# Side-chain swaps in a minibinder against a HAD hydrolase family protein

The target was a HAD hydrolase family protein from Crocinitomicaceae.

Target sequence: MENYKIGLNKIKCLIFDVDGVFTDGSVYLFKDETVRILNSRDRLAVQFAVEAGLKVFVITGGYSDAVKADLEKFGVTNVYLRVQDKLKIYEQILSENNLEDEECLFMGDDLPDLEVLQRVGVSACPANAASDIKEIVSYVSKYEGGKFAVRDVIEQTLRVQGKWEGVKN

Starting minibinder sequence: RRRRLREAWLEFDDFDDMWDFVEPRVVQFFEENGSYNDDTEELLEDLKGRRRNGLRRAYLEYLDDDDNPDNDVLVIRFER

Computed backbone of the complex, before any changes:
Amino acid sequence: MENYKIGLNKIKCLIFDVDGVFTDGSVYLFKDETVRILNSRDRLAVQFAVEAGLKVFVITGGYSDAVKADLEKFGVTNVYLRVQDKLKIYEQILSENNLEDEECLFMGDDLPDLEVLQRVGVSACPANAASDIKEIVSYVSKYEGGKFAVRDVIEQTLRVQGKWEGVKN
Amino acid sequence: RRRRLREAWLEFDDFDDMWDFVEPRVVQFFEENGSYNDDTEELLEDLKGRRRNGLRRAYLEYLDDDDNPDNDVLVIRFER
């Protein structure tokens, strides 16, 4: 797709990976817990998308109940943890929410995301995504994972749909 | 406490060689803190499950709290 913004107008659902998308891929090990650091601007953007009437989902192979609780607090409809087959979960999301491929945006960063990235109406990745992913997505963000890439694609989606200024008071 | 790696980017021949280096250090971190448990095993499965061709560089960083080792942190990230 030469102009991903045309596709953004049809989006009803935004789907994200965690590691390398909401994060820079780092995991922080403390004595009693494992922490992933998410950017506050990305989390706020998720809330804006939900308030604007979009559905937000997260699909990760990772194991983090804390990340799930945090993202659900900001309005994510569901966070799917420990996923081995992301395409299967994506198809479950479509069926349960009466969505078509063209109505979905997916942001991923590496080969486990490839099958979903090839299906969605708008595919995106952060600036530091794997080269194979950058070559096939509709949109490569200028921002890195964990450093505003999620905010970037949400903001552009809402601006194209005329919903960005309506979420701020 | 023995002197240890504070920060390194390390490159290996493949993921399995990288994992052979990383796994014992994760285990040691939790054992030294007296906190190895089922959550540690899930973390190890999560990290190992990132296995992909070409993923063979690791960043490790130890953030020690000399006054209270209970606040020590180990940071791990894998890269191609």

All structures and changes in binding described here were computed by a model that assessed predicted interfaces, and none was measured.

## Trial 1. Position 49

Binder glycine 49, a loop residue with no consistent target contact, was changed to arginine. The variant ranked lower than the starting design, which remained the incumbent. Arg49 only grazed target Gly61 and Gln84, while binder Asp46 lost its hold on target Tyr63 and binder Arg50 lost a hydrogen bond to the backbone of target Gly25. The loop may have needed glycine's small size or flexibility to position these neighbors.

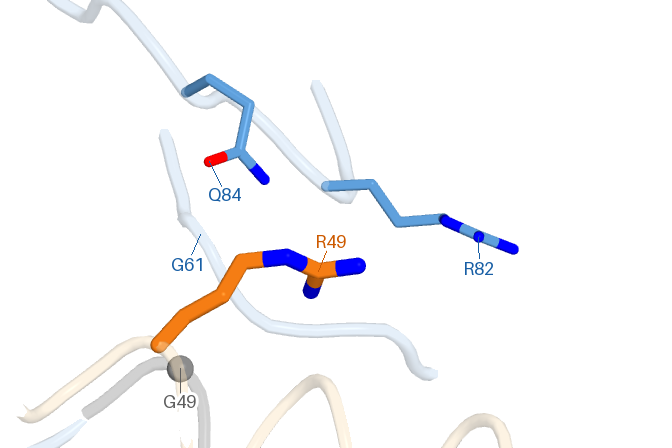
Glycine 49 to arginine, with the old residue in gray, the new one in orange and target Gly61, Arg82 and Gln84 in blue. These views use one predicted model apiece and draw its polar contacts as dashes; the text follows the consensus of the predictions, so the two can differ.

## Trial 2. Position 46

The swap was aspartate 46 to lysine, in the binder's second helix. The aspartate had formed a salt bridge with target Arg36, rested against Gly62 and Tyr63, and hydrogen-bonded to the Tyr63 backbone. Predicted affinity fell sharply. No reliable bound arrangement emerged, plausibly because a positive side chain now faced target Arg36.

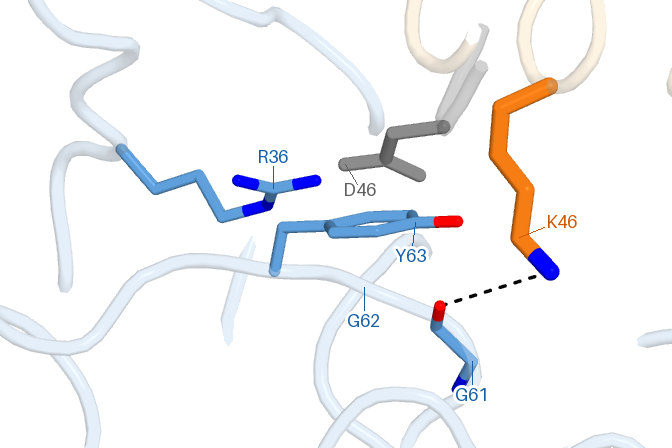
Aspartate 46 to lysine, with target Arg36, Gly62 and Tyr63.

## Trial 3. Positions 35 and 76

Two binder swaps were combined: serine 35 to valine and isoleucine 76 to arginine. The loop serine had touched target Lys31 and hydrogen-bonded to its backbone, while the isoleucine, in the third strand, had paired backbone to backbone with target Val27. The variant ranked far lower and could not be placed with confidence. Loss of the hydroxyl or a new charge beside a nonpolar target strand could have been responsible.

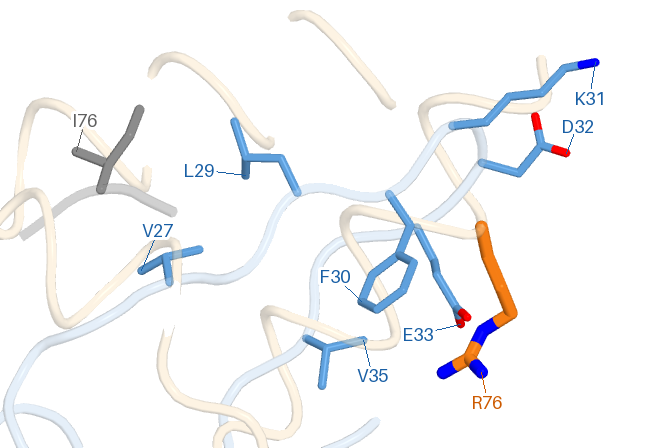
Isoleucine 76 to arginine, superimposed on the incumbent's pose, with target Val27, Leu29 and Lys31 among the residues drawn.

## Trial 4. Position 50

Binder arginine 50 was changed to alanine. This loop arginine had made a salt bridge with target Asp19 and a hydrogen bond to the Gly25 backbone, although it lay near the like charge of target Arg36. The variant was expected to be a much weaker binder. Its placement was uncertain, and the long polar side chain had presumably contributed more than any repulsion cost.

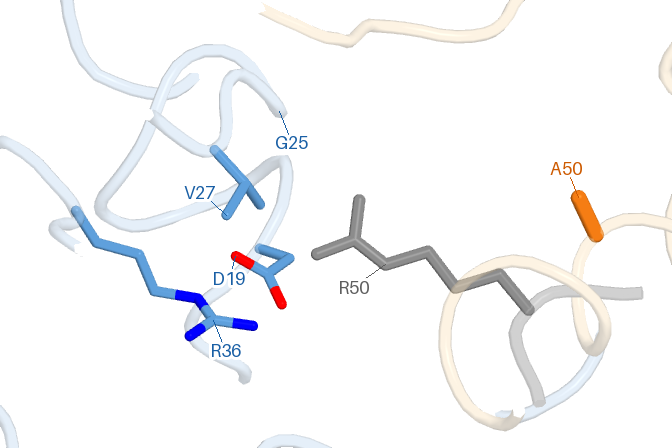
Arginine 50 to alanine, with target Asp19, Gly25 and Arg36.

## Trial 5. Position 80

The binder's terminal residue, arginine 80, had formed a salt bridge with target Asp110 and was changed to phenylalanine. A large drop in predicted affinity followed. The model found no dependable complex, perhaps because an uncharged ring could not replace the attraction to the acidic loop.

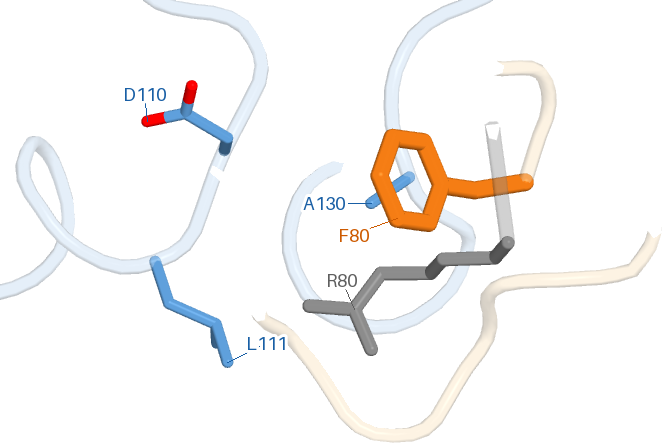
Arginine 80 to phenylalanine, with target Asp110, Leu111 and Ala130.

## Trial 6. Positions 76 and 77

The binder's third strand received two swaps, isoleucine 76 to leucine and arginine 77 to tyrosine. Ile76 had shared a backbone hydrogen bond with target Val27. Arg77 had lain along target Gly25 and Ser26, hydrogen-bonding to the serine and forming a salt bridge with Asp24. The pair ranked far below the incumbent, and the binding mode was unresolved. Removal of the positive charge was a likely cause, though the leucine's effect was not separated.

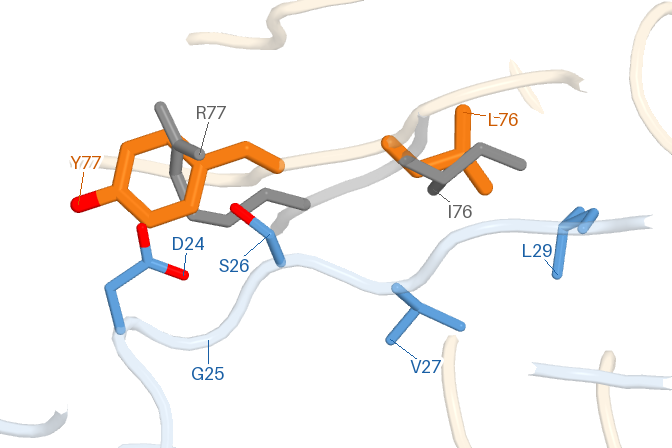
Isoleucine 76 to leucine and arginine 77 to tyrosine, with target Asp24, Ser26 and Val27.

## Trial 7. Positions 45 and 75

Binder glutamate 45 was changed to isoleucine, and valine 75 to methionine. The glutamate, in the second helix, had no persistent target contact, whereas the strand valine sat against target Tyr28. Predicted affinity fell steeply. With no trustworthy complex to inspect, the contacts could not explain the loss or assign it to either swap.

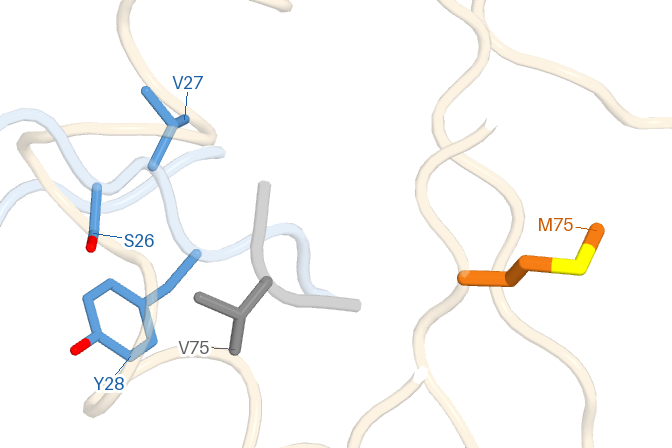
Valine 75 to methionine, superimposed on the incumbent's pose, with target Ser26, Val27 and Tyr28.

## Trial 8. Position 74

The swap was leucine 74 to alanine, in the binder's third strand. The leucine had nestled against target Leu29 and shared a backbone hydrogen bond with it. The variant ranked much lower, with no well-defined position on the target. Because alanine can make the same backbone bond, the result suggested that nonpolar bulk mattered, either at the interface or within the binder's fold.

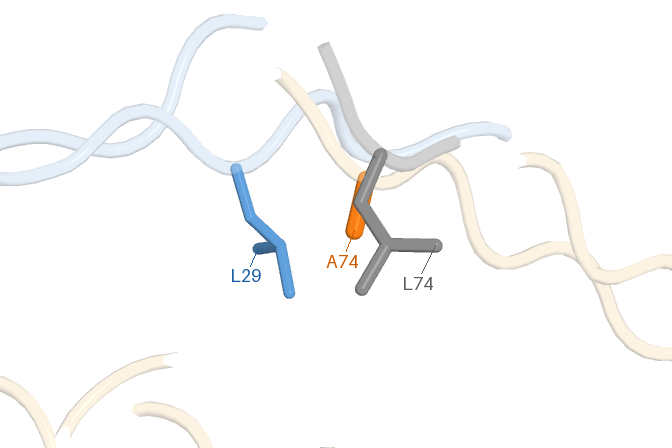
Leucine 74 to alanine, with target Leu29.

## Trial 9. Positions 33 and 76

Binder asparagine 33 was changed to leucine, and isoleucine 76 to valine. The asparagine, in the first helix, had touched target Lys31, and the isoleucine had paired with the backbone of target Val27. Predicted affinity rose, and the variant carrying both swaps became the incumbent. Both contacts persisted, and binder Arg80 gained contact with target Ala130. Leucine may have suited the lysine's hydrocarbon stem, or the smaller, strand-favoring valine may have fitted more easily, but neither swap was tested alone.

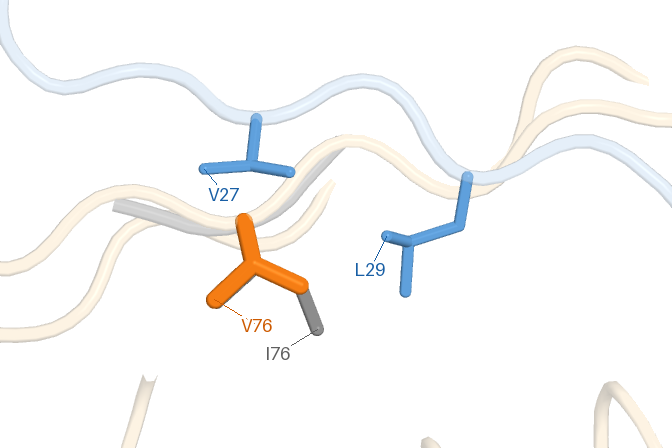
Isoleucine 76 to valine, with target Val27 and Leu29.

## Trial 10. Position 70

Binder aspartate 70, a loop residue that leaned on target Lys31 and formed a salt bridge with it, was changed to glutamate. Predicted affinity was essentially unchanged, and the swap was not kept. Glu70 preserved the salt bridge without the close packing, suggesting that either acidic side chain could serve.

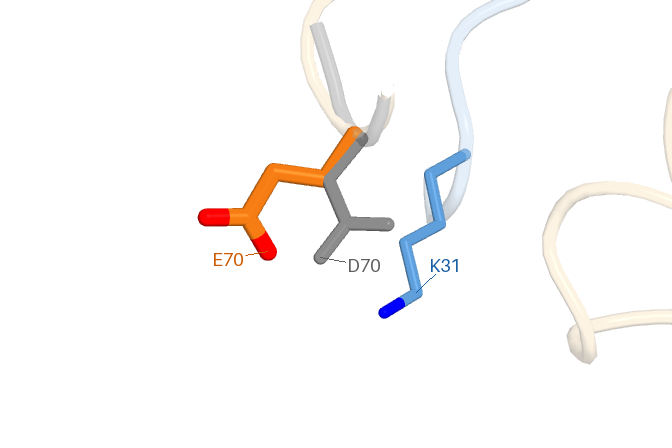
Aspartate 70 to glutamate, with target Lys31.

## Trial 11. Positions 35 and 46

This trial combined the binder swaps serine 35 to glycine and aspartate 46 to lysine. The serine had hydrogen-bonded to the backbone of target Lys31. The aspartate had engaged target Arg36, Gly62 and Tyr63, while lying near the like charge of Asp19. The variant ranked far lower. Gly35 made no lasting contact, Lys46 touched only target Tyr63, and binder Arg80 lost its salt bridge with target Asp110. Given trial 2, the charge reversal was probably sufficient for the loss, leaving the glycine's effect unknown.

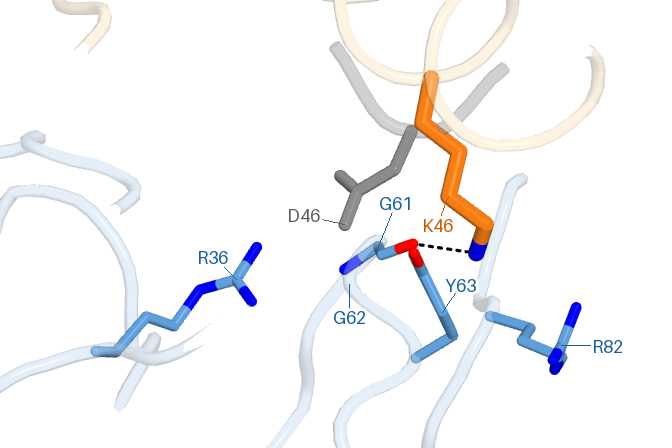
Aspartate 46 to lysine, with target Arg36, Tyr63 and Arg82.

## Trial 12. Position 43

Binder leucine 43, which met target Leu29 from the second helix, was changed to methionine. The variant was expected to be a much stronger binder and became the incumbent. Met43 lay against target Asp32, Glu33 and Thr34 instead. Binder Glu45 gained packing and a hydrogen bond with target Tyr63, and binder Asp46 gained a hydrogen bond to target Thr34.

In exchange, binder Ser35 lost its hydrogen bond to target Lys31, and binder Arg50 lost its bonds to target Asp19 and Gly25. The flexible, unbranched methionine may have let the helix settle into a position that more than repaid these losses.

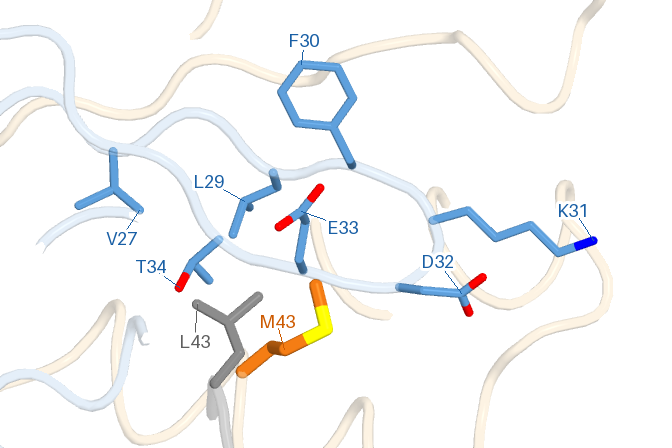
Leucine 43 to methionine, with target Leu29, Asp32, Glu33 and Thr34.

## Trial 13. Positions 77 and 80

The binder swaps were arginine 77 to lysine and arginine 80 to leucine. Arg77 had retained its bonds to target Asp24 and Ser26. In the incumbent, Arg80 formed salt bridges with target Asp109 and Asp110, hydrogen-bonded to the backbones of Asp109 and Asn128, and touched Ala129 and Ala130.

Predicted affinity fell by a wide margin. Lys77 still touched target Asp24 and Ser26, and Leu80 the alanines, but neither made a salt bridge or hydrogen bond. Arginine's combination of charge and hydrogen-bond donors probably mattered at one or both sites.

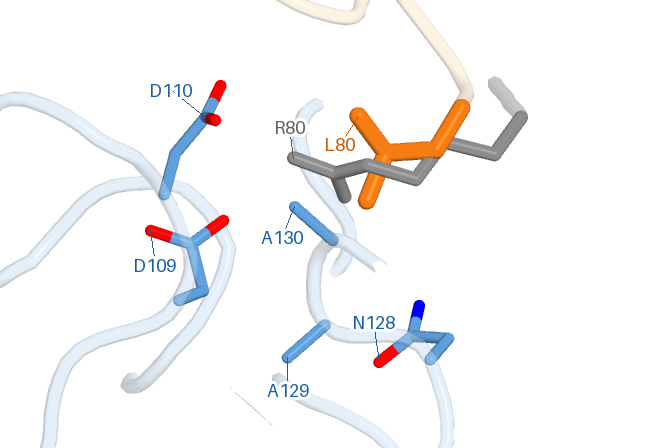
Arginine 80 to leucine, with target Asp109, Asp110, Asn128, Ala129 and Ala130.

## Trial 14. Position 77

Binder arginine 77, the partner of target Asp24, Gly25 and Ser26, was changed to glutamate. The variant ranked far below the incumbent and yielded no credible complex. Attraction to Asp24 had presumably become repulsion. The earlier tyrosine and lysine variants were also consistent with a preference for arginine, although each carried a second swap.

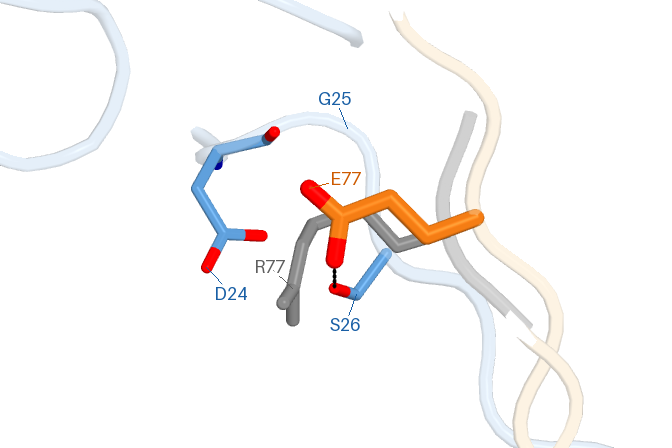
Arginine 77 to glutamate, with target Asp24, Gly25 and Ser26.

## Trial 15. Position 51

Binder arginine 51 was changed to tyrosine. In the incumbent, this loop residue contacted target Asp19, Asp109 and Asp110, forming a salt bridge with Asp109. A much weaker binder was predicted. Tyr51 had no stable target contact, and the adjacent Arg50 and Arg52 lost hydrogen bonds to target Gln84 and Asp110, respectively. A positive charge within the acidic cluster appeared to anchor the loop.

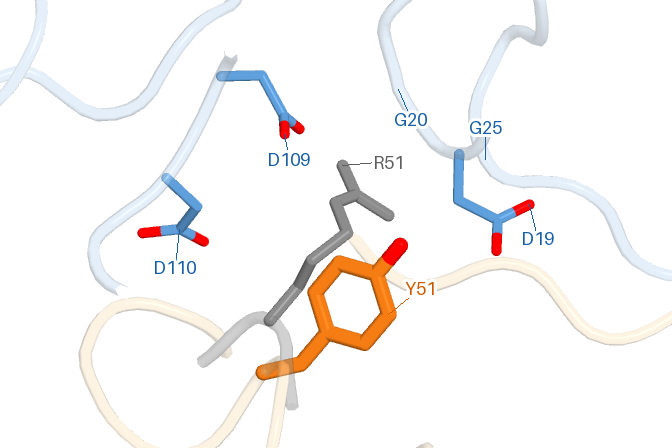
Arginine 51 to tyrosine, with target Asp19, Asp109 and Asp110.

## Final design and predicted preferences

The best design came from trial 12 and ranked far higher than the start. It carried asparagine 33 to leucine, leucine 43 to methionine and isoleucine 76 to valine, and its interface was predicted with confidence.

Final sequence: RRRRLREAWLEFDDFDDMWDFVEPRVVQFFEELGSYNDDTEEMLEDLKGRRRNGLRRAYLEYLDDDDNPDNDVLVVRFER

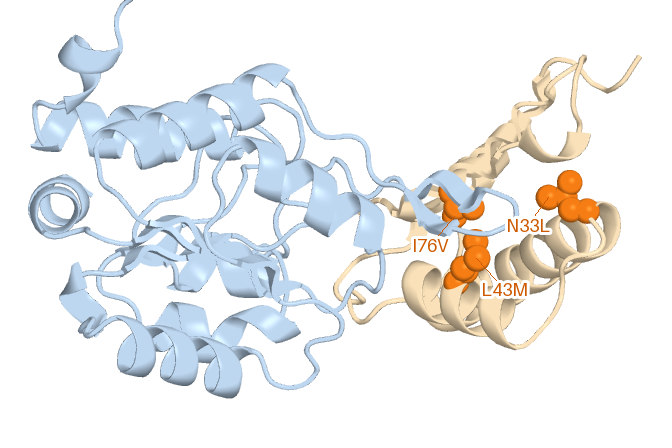
The final complex, with the target in pale blue, the binder in pale orange and the changed side chains as orange spheres.

The predictions favored a nonpolar binder strand, residues 73 to 76, paired with target Val27 to Phe30, with leucine rather than alanine at position 74. Binder Val26, Phe29 and Phe30 also covered target Leu29. Binder Leu33 and Val76 were supported only as a pair, and either acid at position 70 suited target Lys31. In the second helix, the model favored flexible methionine at 43 and aspartate at 46, opposite target Arg36.

Facing the target's acidic loops, the predictions favored arginine at binder positions 50, 51, 77 and 80. The changes to avoid, by the same predictions, were removing those charges, reversing the charge at 46, shortening Leu74 and placing bulky arginine at Gly49.